Interviewer: The target is a deaminase from Thermomonosporaceae: MEDAADGRTPPPEGNVVTADLKAGGVRGSFDVVAGEAARPAAPRFTVPERDAGHAEYLVLEAAAERIANRRAKGLLRMFSEYYPCASCRAVMQQFLRAYPRMSIELGYGRGEPEAFAPDPVNPRIELTPVEP

The starting nanobody, numbered sequentially along its chain, is: QVQLQESGGGLVQAGGSLRLSCAASGSTSGINLMGWYRQAPGKEREFVAAITKGGNTAYADSVKGRFTISRDNAKNTVYLQMNSLKPEDTAVYYCAVRQISEGFSSYWGQGTQVTVSS

In silico complex, binder last:
């Protein structure tokens, strides 16, 4: 069931996510606009089909593709124009289960967390509103 | 610290064009997203367009096909070409910059007025 009104007010088409990856010696940069990047043929994470075009999810798949060593230690630092939806935040949990030494920091420019269904606490995920 | 200088606003008749510019200066390394927002009187500030360091672009539905965002990475400058302007486009247009370094920073310009007369 989809929430009727949530902190993930549907982003306008073309939500933008950028990210920098440090995972052991691996470095990467990612820029994804919703609906413009291809979902990988063998996705690593589970997401509802209606959300498979979300830029946050696609960045998480792209980052995982760059990390061969599941024990790599590091940080995926992301910016999303809008607060990520519940399914994309669940993919962040899946990512951290697959890469137990990684952390995620995500800054968001617009939108608000759902007051209605807060995420389980994960000390390796930090979501921060970005203001001047 | 990033300073933003916007220019290019003004008064134009409906159907006309304007080009906005925004130059970023100061500590500009790590700027990963540059974009434009606008605010009409009595309304909330709304997203207009953004462009990533890699050149990927996103637009609000209300401006798709009429506005084009571009950037010159050597000059740290973002542009908004606004064609086929409508009175509904009347607003103060703000440049915004997102920077990732040791944390997240966001910087806003002072705004430039765009007025579209019918």
């Amino acid at each position: 069931m989809e929430d009727a009104a949530d902190g993930r007010t549907p982003p306008p088409e073309g939500n933008v996510v950028t990210a920098d990856l440090k995972a052991g010696g691996v470095r990467g940069s990612f820029d994804v606009v919703a609906g413009e990047a291809a979902r990988p043929a063998a996705p690593r994470f589970t997401v509802p089909e209606r959300d498979a075009g979300h830029a946050e999810y696609l960045v998480l798949e792209a980052a995982a593709e760059r990390i061969a060593n599941r024990r790599a230690k590091g940080l995926l630092r992301m910016f999303s124009e809008y607060y990520p939806c519940a399914s994309c935040r669940a993919v962040m949990q899946q990512f951290l289960r697959a890469y137990p030494r990684m952390s995620i920091e995500l800054g968001y420019g617009r939108g608000e967390p759902e007051a209605f269904a807060p995420d389980p606490v994960n000390p390796r995920i930090e979501l921060t509103p970005v203001e001047p | 610290q990033v300073q933003l200088q916007e220019s290019g606003g003004g008064l134009v008749q409906a159907g006309g064009s304007l080009r906005l510019s925004c130059a970023a200066s100061g500590s500009t390394s790590g700027i990963n997203l540059m974009g434009w927002y606008r605010q009409a009187p009595g309304k909330e500030r709304e997203f207009v367009a953004a462009i990533t360091k890699g050149g990927n672009t996103a637009y609000a539905d209300s401006v798709k096909g009429r506005f084009t965002i571009s950037r010159d990475n050597a000059k740290n400058t973002v542009y908004l070409q606004m064609n086929s302007l409508k009175p509904e486009d009347t607003a103060v247009y703000y440049c915004a910059v997102r920077q990732i370094s040791e944390g997240f920073s966001s910087y806003w310009g002072q705004g430039t007025q765009v007025t579209v007369s019918s």

Designer: Every structure and effect on binding here comes from computation, not experiment.

Interviewer: Is the variant with F104T and S106A, both in CDR3, better, worse or the same for binding?

Designer: Worse, in the prediction. The binder's F104 lies against the target's R77–F79, E105–G107 and V130, while its S106 only grazes the target. The variant has no reliable pose. Losing the ring is a plausible cause, though the mutations come together.

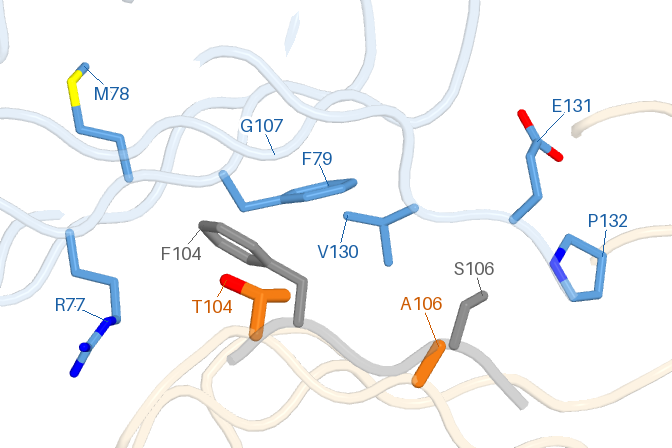
F104T and S106A near target F79, V130 and E131, with old side chains gray, new ones orange and target residues blue. Only one of the repeated predictions is pictured each time, with dashes for its possible hydrogen bonds; the text counts only contacts that most of the models share.

Interviewer: Classify F104L with S106T: enhancing, neutral or detrimental?

Designer: Strongly detrimental to predicted affinity, again without a trustworthy pose. Leucine is hydrophobic but may not replace a broad, flat ring; S106T could also contribute.

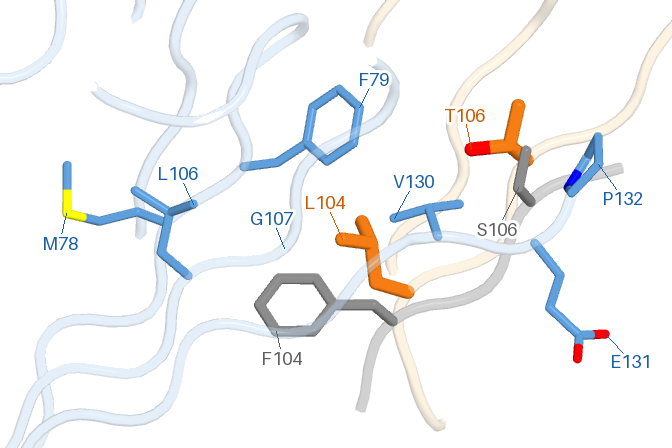
F104L and S106T near target F79, L106 and V130.

Interviewer: Should R98Y, in CDR3, keep, gain or lose binding?

Designer: Likely gain, so it enters the parent sequence. Arginine packs on target F79 and forms a salt bridge with E81. Tyrosine gives up the bridge but touches both F79 and V130, suggesting that this hydrophobic patch rewards a ring more than a charge. The binder's I100 also gains packing on target A19 and D20, and takes over from binder E102 in backbone bonding to target R77.

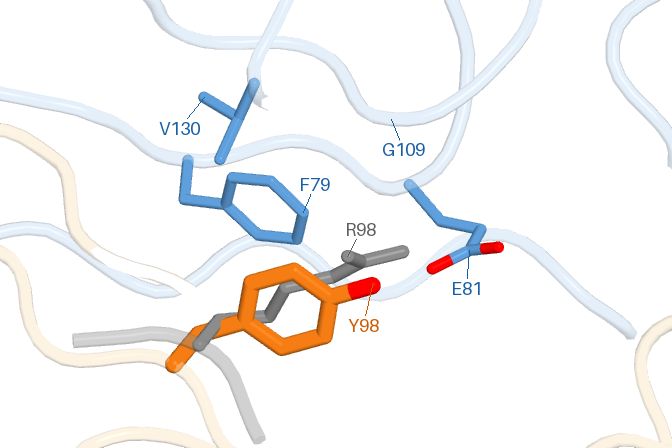
R98Y with target F79, E81 and V130.

Interviewer: Explain what K53R with Y59R, in CDR2, does.

Designer: The pair enhances predicted binding, and both carry forward. Where lysine hardly reaches the target, R53 hydrogen-bonds to its T18 and forms salt bridges with D20 and D31, acids that suit arginine's spread-out charge. Binder position 59 stays peripheral, and binder N56 loses its bond to D31's backbone. Neither mutation can take sole credit.

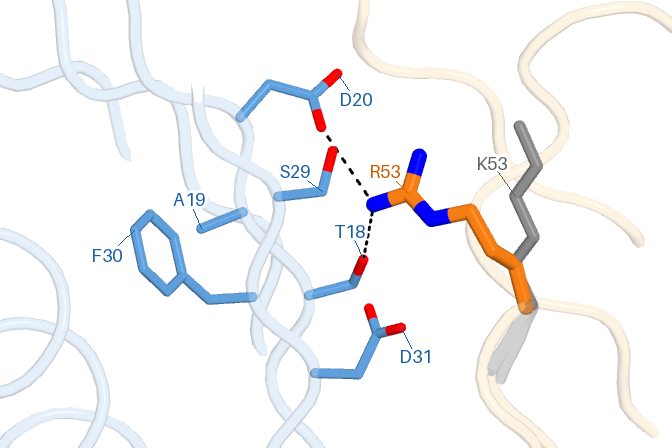
K53R with target T18, D20 and D31.

Interviewer: How does F104N alone compare with the parent sequence?

Designer: It is predicted to be far worse, with no dependable pose. A small polar amide presumably cannot cover the target surface around F79 and L106. This isolates position 104 and supports the ring's importance.

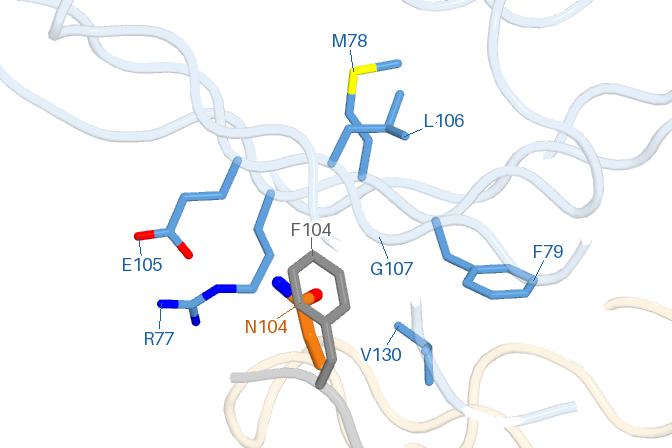
F104N with target R77, F79, L106 and V130.

Interviewer: How would you classify A58V, in CDR2?

Designer: About neutral in the model, so alanine stays. Valine retains packing on target G14 and V16 but loses V33, so the extra bulk seems to buy nothing.

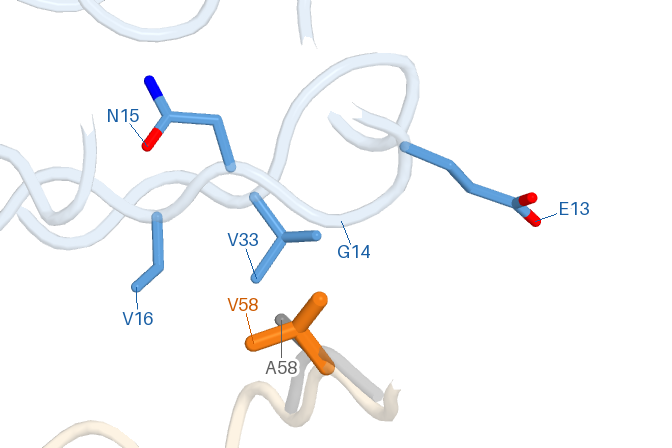
A58V with target G14, V16 and V33.

Interviewer: Is G103A, in CDR3, expected to keep, gain or lose binding?

Designer: Likely to lose it. Both residues merely brush target R77. Elsewhere, binder E102 regains its backbone bond to R77, while binder R53 loses its bond to target T18. The loop may need glycine's backbone freedom.

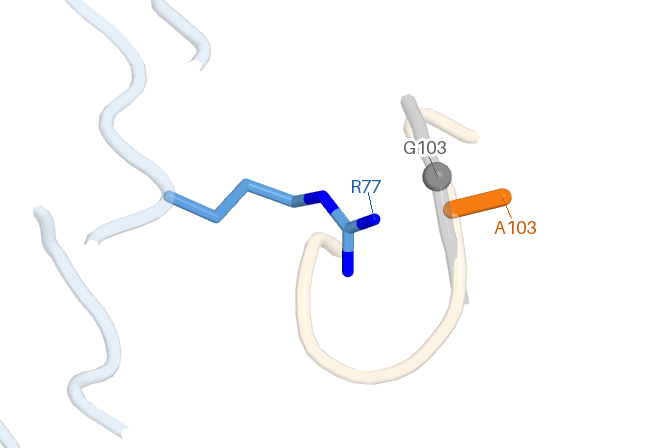
G103A beside target R77.

Interviewer: What does N32D in CDR1 do together with Y98P?

Designer: They severely impair predicted binding, leaving no credible pose. Proline removes the ring resting on target F79 and V130 and constrains the backbone. Aspartate replaces an asparagine packed on target T18, bringing negative charge toward an acidic region. Either could be responsible.

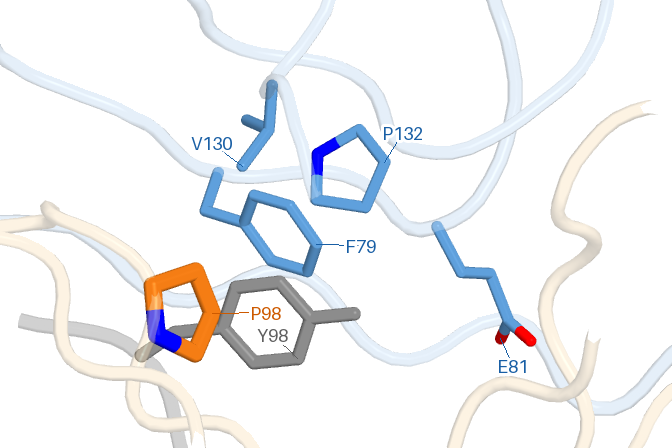
Y98P with target F79, E81 and V130.

Interviewer: Is T57L in CDR2, with S106I, better, worse or the same?

Designer: Worse, as modelled. Binder position 57 barely reaches the target either way. In the parent sequence, S106 now hydrogen-bonds to the backbone of target E131; isoleucine trades that for packing on V130 and P132. The binder's framework R45 also loses its backbone bond to target R110. The lost bonds may matter, but the mutations' effects are not separated.

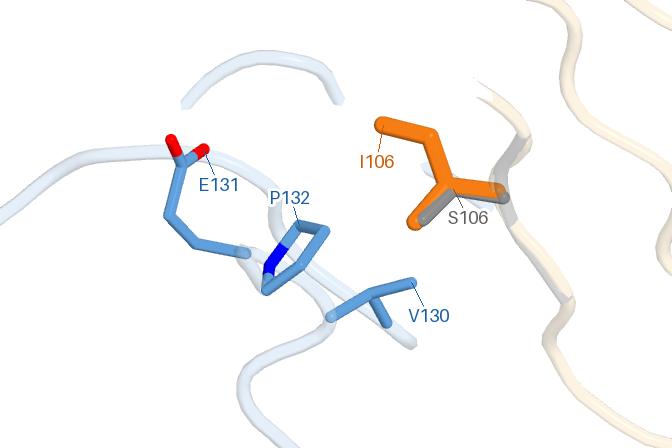
S106I with target V130, E131 and P132.

Interviewer: Is G103S enhancing, neutral or detrimental?

Designer: Detrimental, by prediction. Serine only skims target R77, and binder I100 even gains packing on target M78, so contacts don't explain the loss. With alanine also unfavorable, I infer that the loop's shape favors glycine.

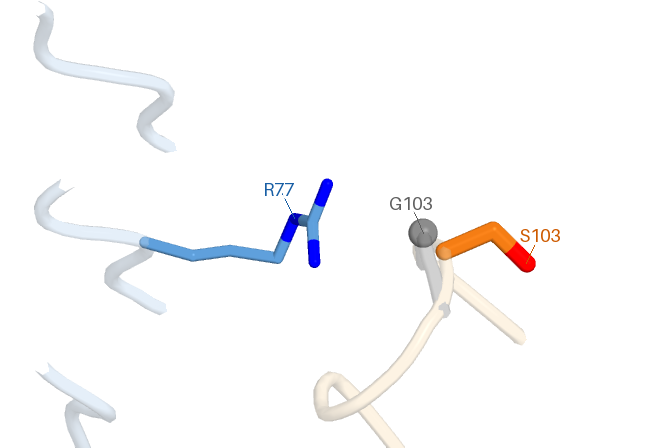
G103S beside target R77.

Interviewer: Should S101N with S106T, both in CDR3, keep, gain or lose binding?

Designer: Likely lose. Locally little suffers: N101 keeps the backbone bond to target R77, and T106 keeps the bond to target E131 while adding packing on P132. Farther off, binder R53 loses target T18 and D31, and binder R45 loses target R110, though binder N56 regains its D31 bond. The interface may shift unfavorably, through either mutation.

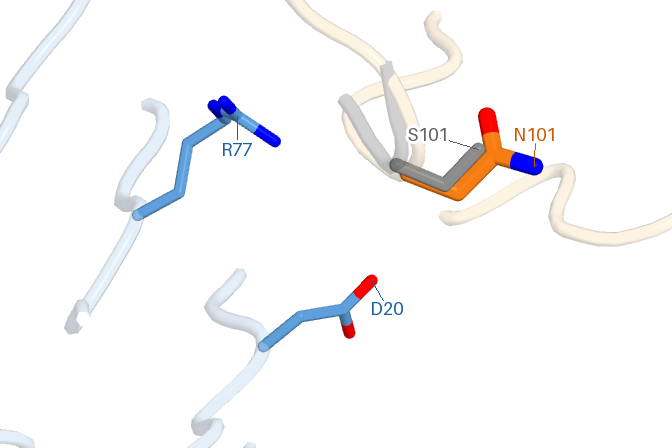
S101N with target D20 and R77.

Interviewer: Explain the effect of N56P, in CDR2.

Designer: It enhances computed binding and joins the parent sequence. Asparagine has only glancing contact with target D31 and V33, whereas proline packs on both. Its compact ring probably fits this strand surface and may also steady the loop.

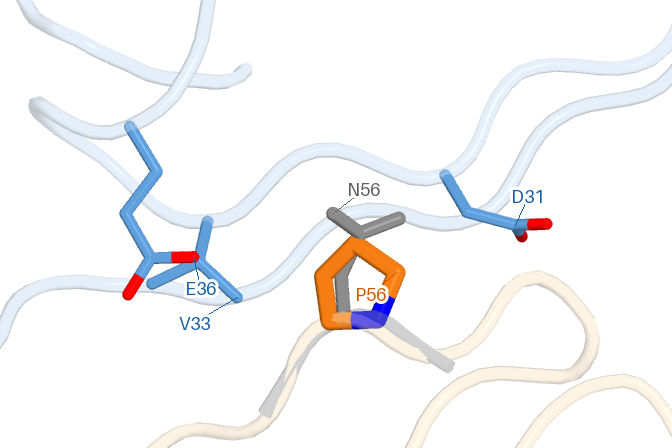
N56P with target D31, V33 and E36.

Interviewer: Is G54Q, also in CDR2, better, worse or the same?

Designer: About the same in the prediction, so glycine stays. Glutamine keeps the backbone bond to target D31, packs on it, and hydrogen-bonds to the backbone of S29 and D31. Binder R53 gains a backbone bond to D31 but loses target T18. Added polar contacts may only repay the cost of displacing water.

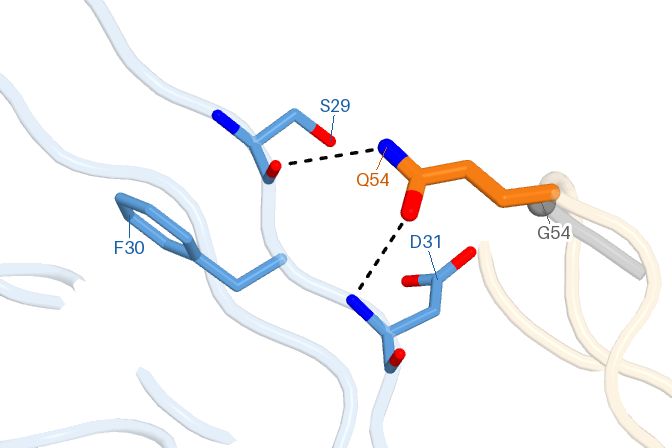
G54Q with target S29, F30 and D31.

Interviewer: How would you classify S101W?

Designer: Detrimental to modelled affinity. The backbone bond to target R77 persists, and tryptophan adds no packing. The contacts leave the loss unexplained, though the bulk may be awkward for the loop.

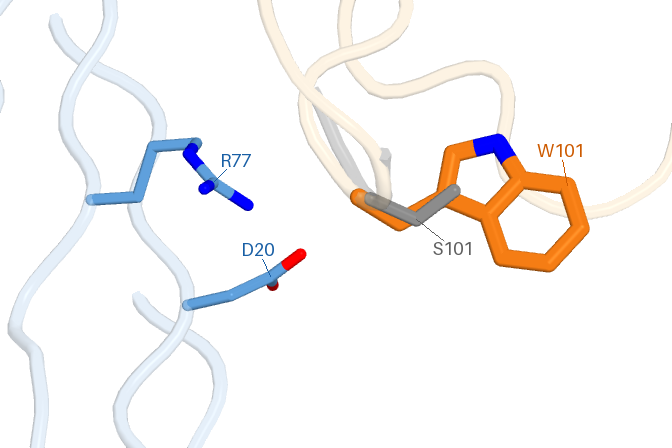
S101W with target D20 and R77.

Interviewer: Is R53N expected to keep, gain or lose binding?

Designer: Likely to keep it, and the parent sequence retains arginine. Asparagine gives up the links to target T18, D20 and D31. Meanwhile binder L33 moves from target F79 to T18, binder S101 gains a backbone bond to target K22, and binder S106 loses its E131 bond. Rearrangement may compensate, but the salt bridges look less essential than their chemistry suggests.

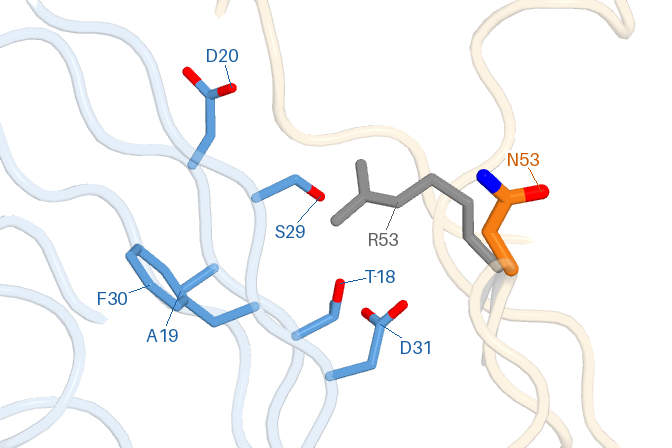
R53N with target T18, D20 and D31.

Interviewer: What does N32Y do to binding?

Designer: It sharply impairs predicted binding, and no convincing pose emerges. Asparagine sits against target T18, where there may be too little room for tyrosine.

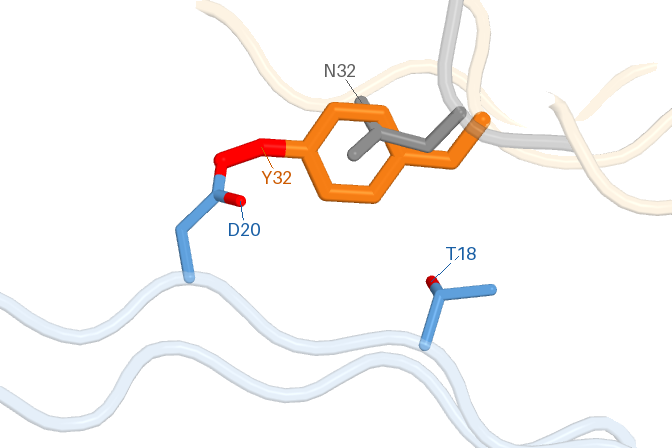
N32Y with target T18 and D20.

Interviewer: Which design comes out best overall?

Designer: The one carrying K53R, N56P, Y59R and R98Y. It is predicted to bind far better than the start, with moderate confidence in its interface: QVQLQESGGGLVQAGGSLRLSCAASGSTSGINLMGWYRQAPGKEREFVAAITRGGPTARADSVKGRFTISRDNAKNTVYLQMNSLKPEDTAVYYCAVYQISEGFSSYWGQGTQVTVSS

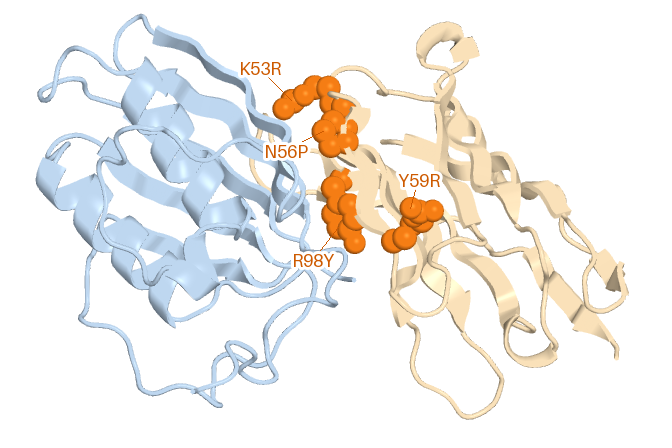
The final complex, with the target pale blue, the binder pale orange and side chains differing from the start as orange spheres.

Interviewer: What does this target want from a binder?

Designer: The predictions favor aromatic rings at binder positions 104 and 98, covering the target around F79 and V130. Beside them, the binder's I100 packs on target T18–D20 and R77, and the backbone of I100 and S101 bonds to R77. In CDR2, they favor proline at 56 against target D31 and V33. Arginine at 53 complements target D20 and D31, though asparagine does about as well.

They also favor keeping the binder's N32, G103 and S101, and less certainly S106, which is only changed alongside other residues. Avoid shrinking F104, adding a side chain at 103, or placing bulky rings at 32 or 101. Extra size at 54 or 58 brings no predicted gain.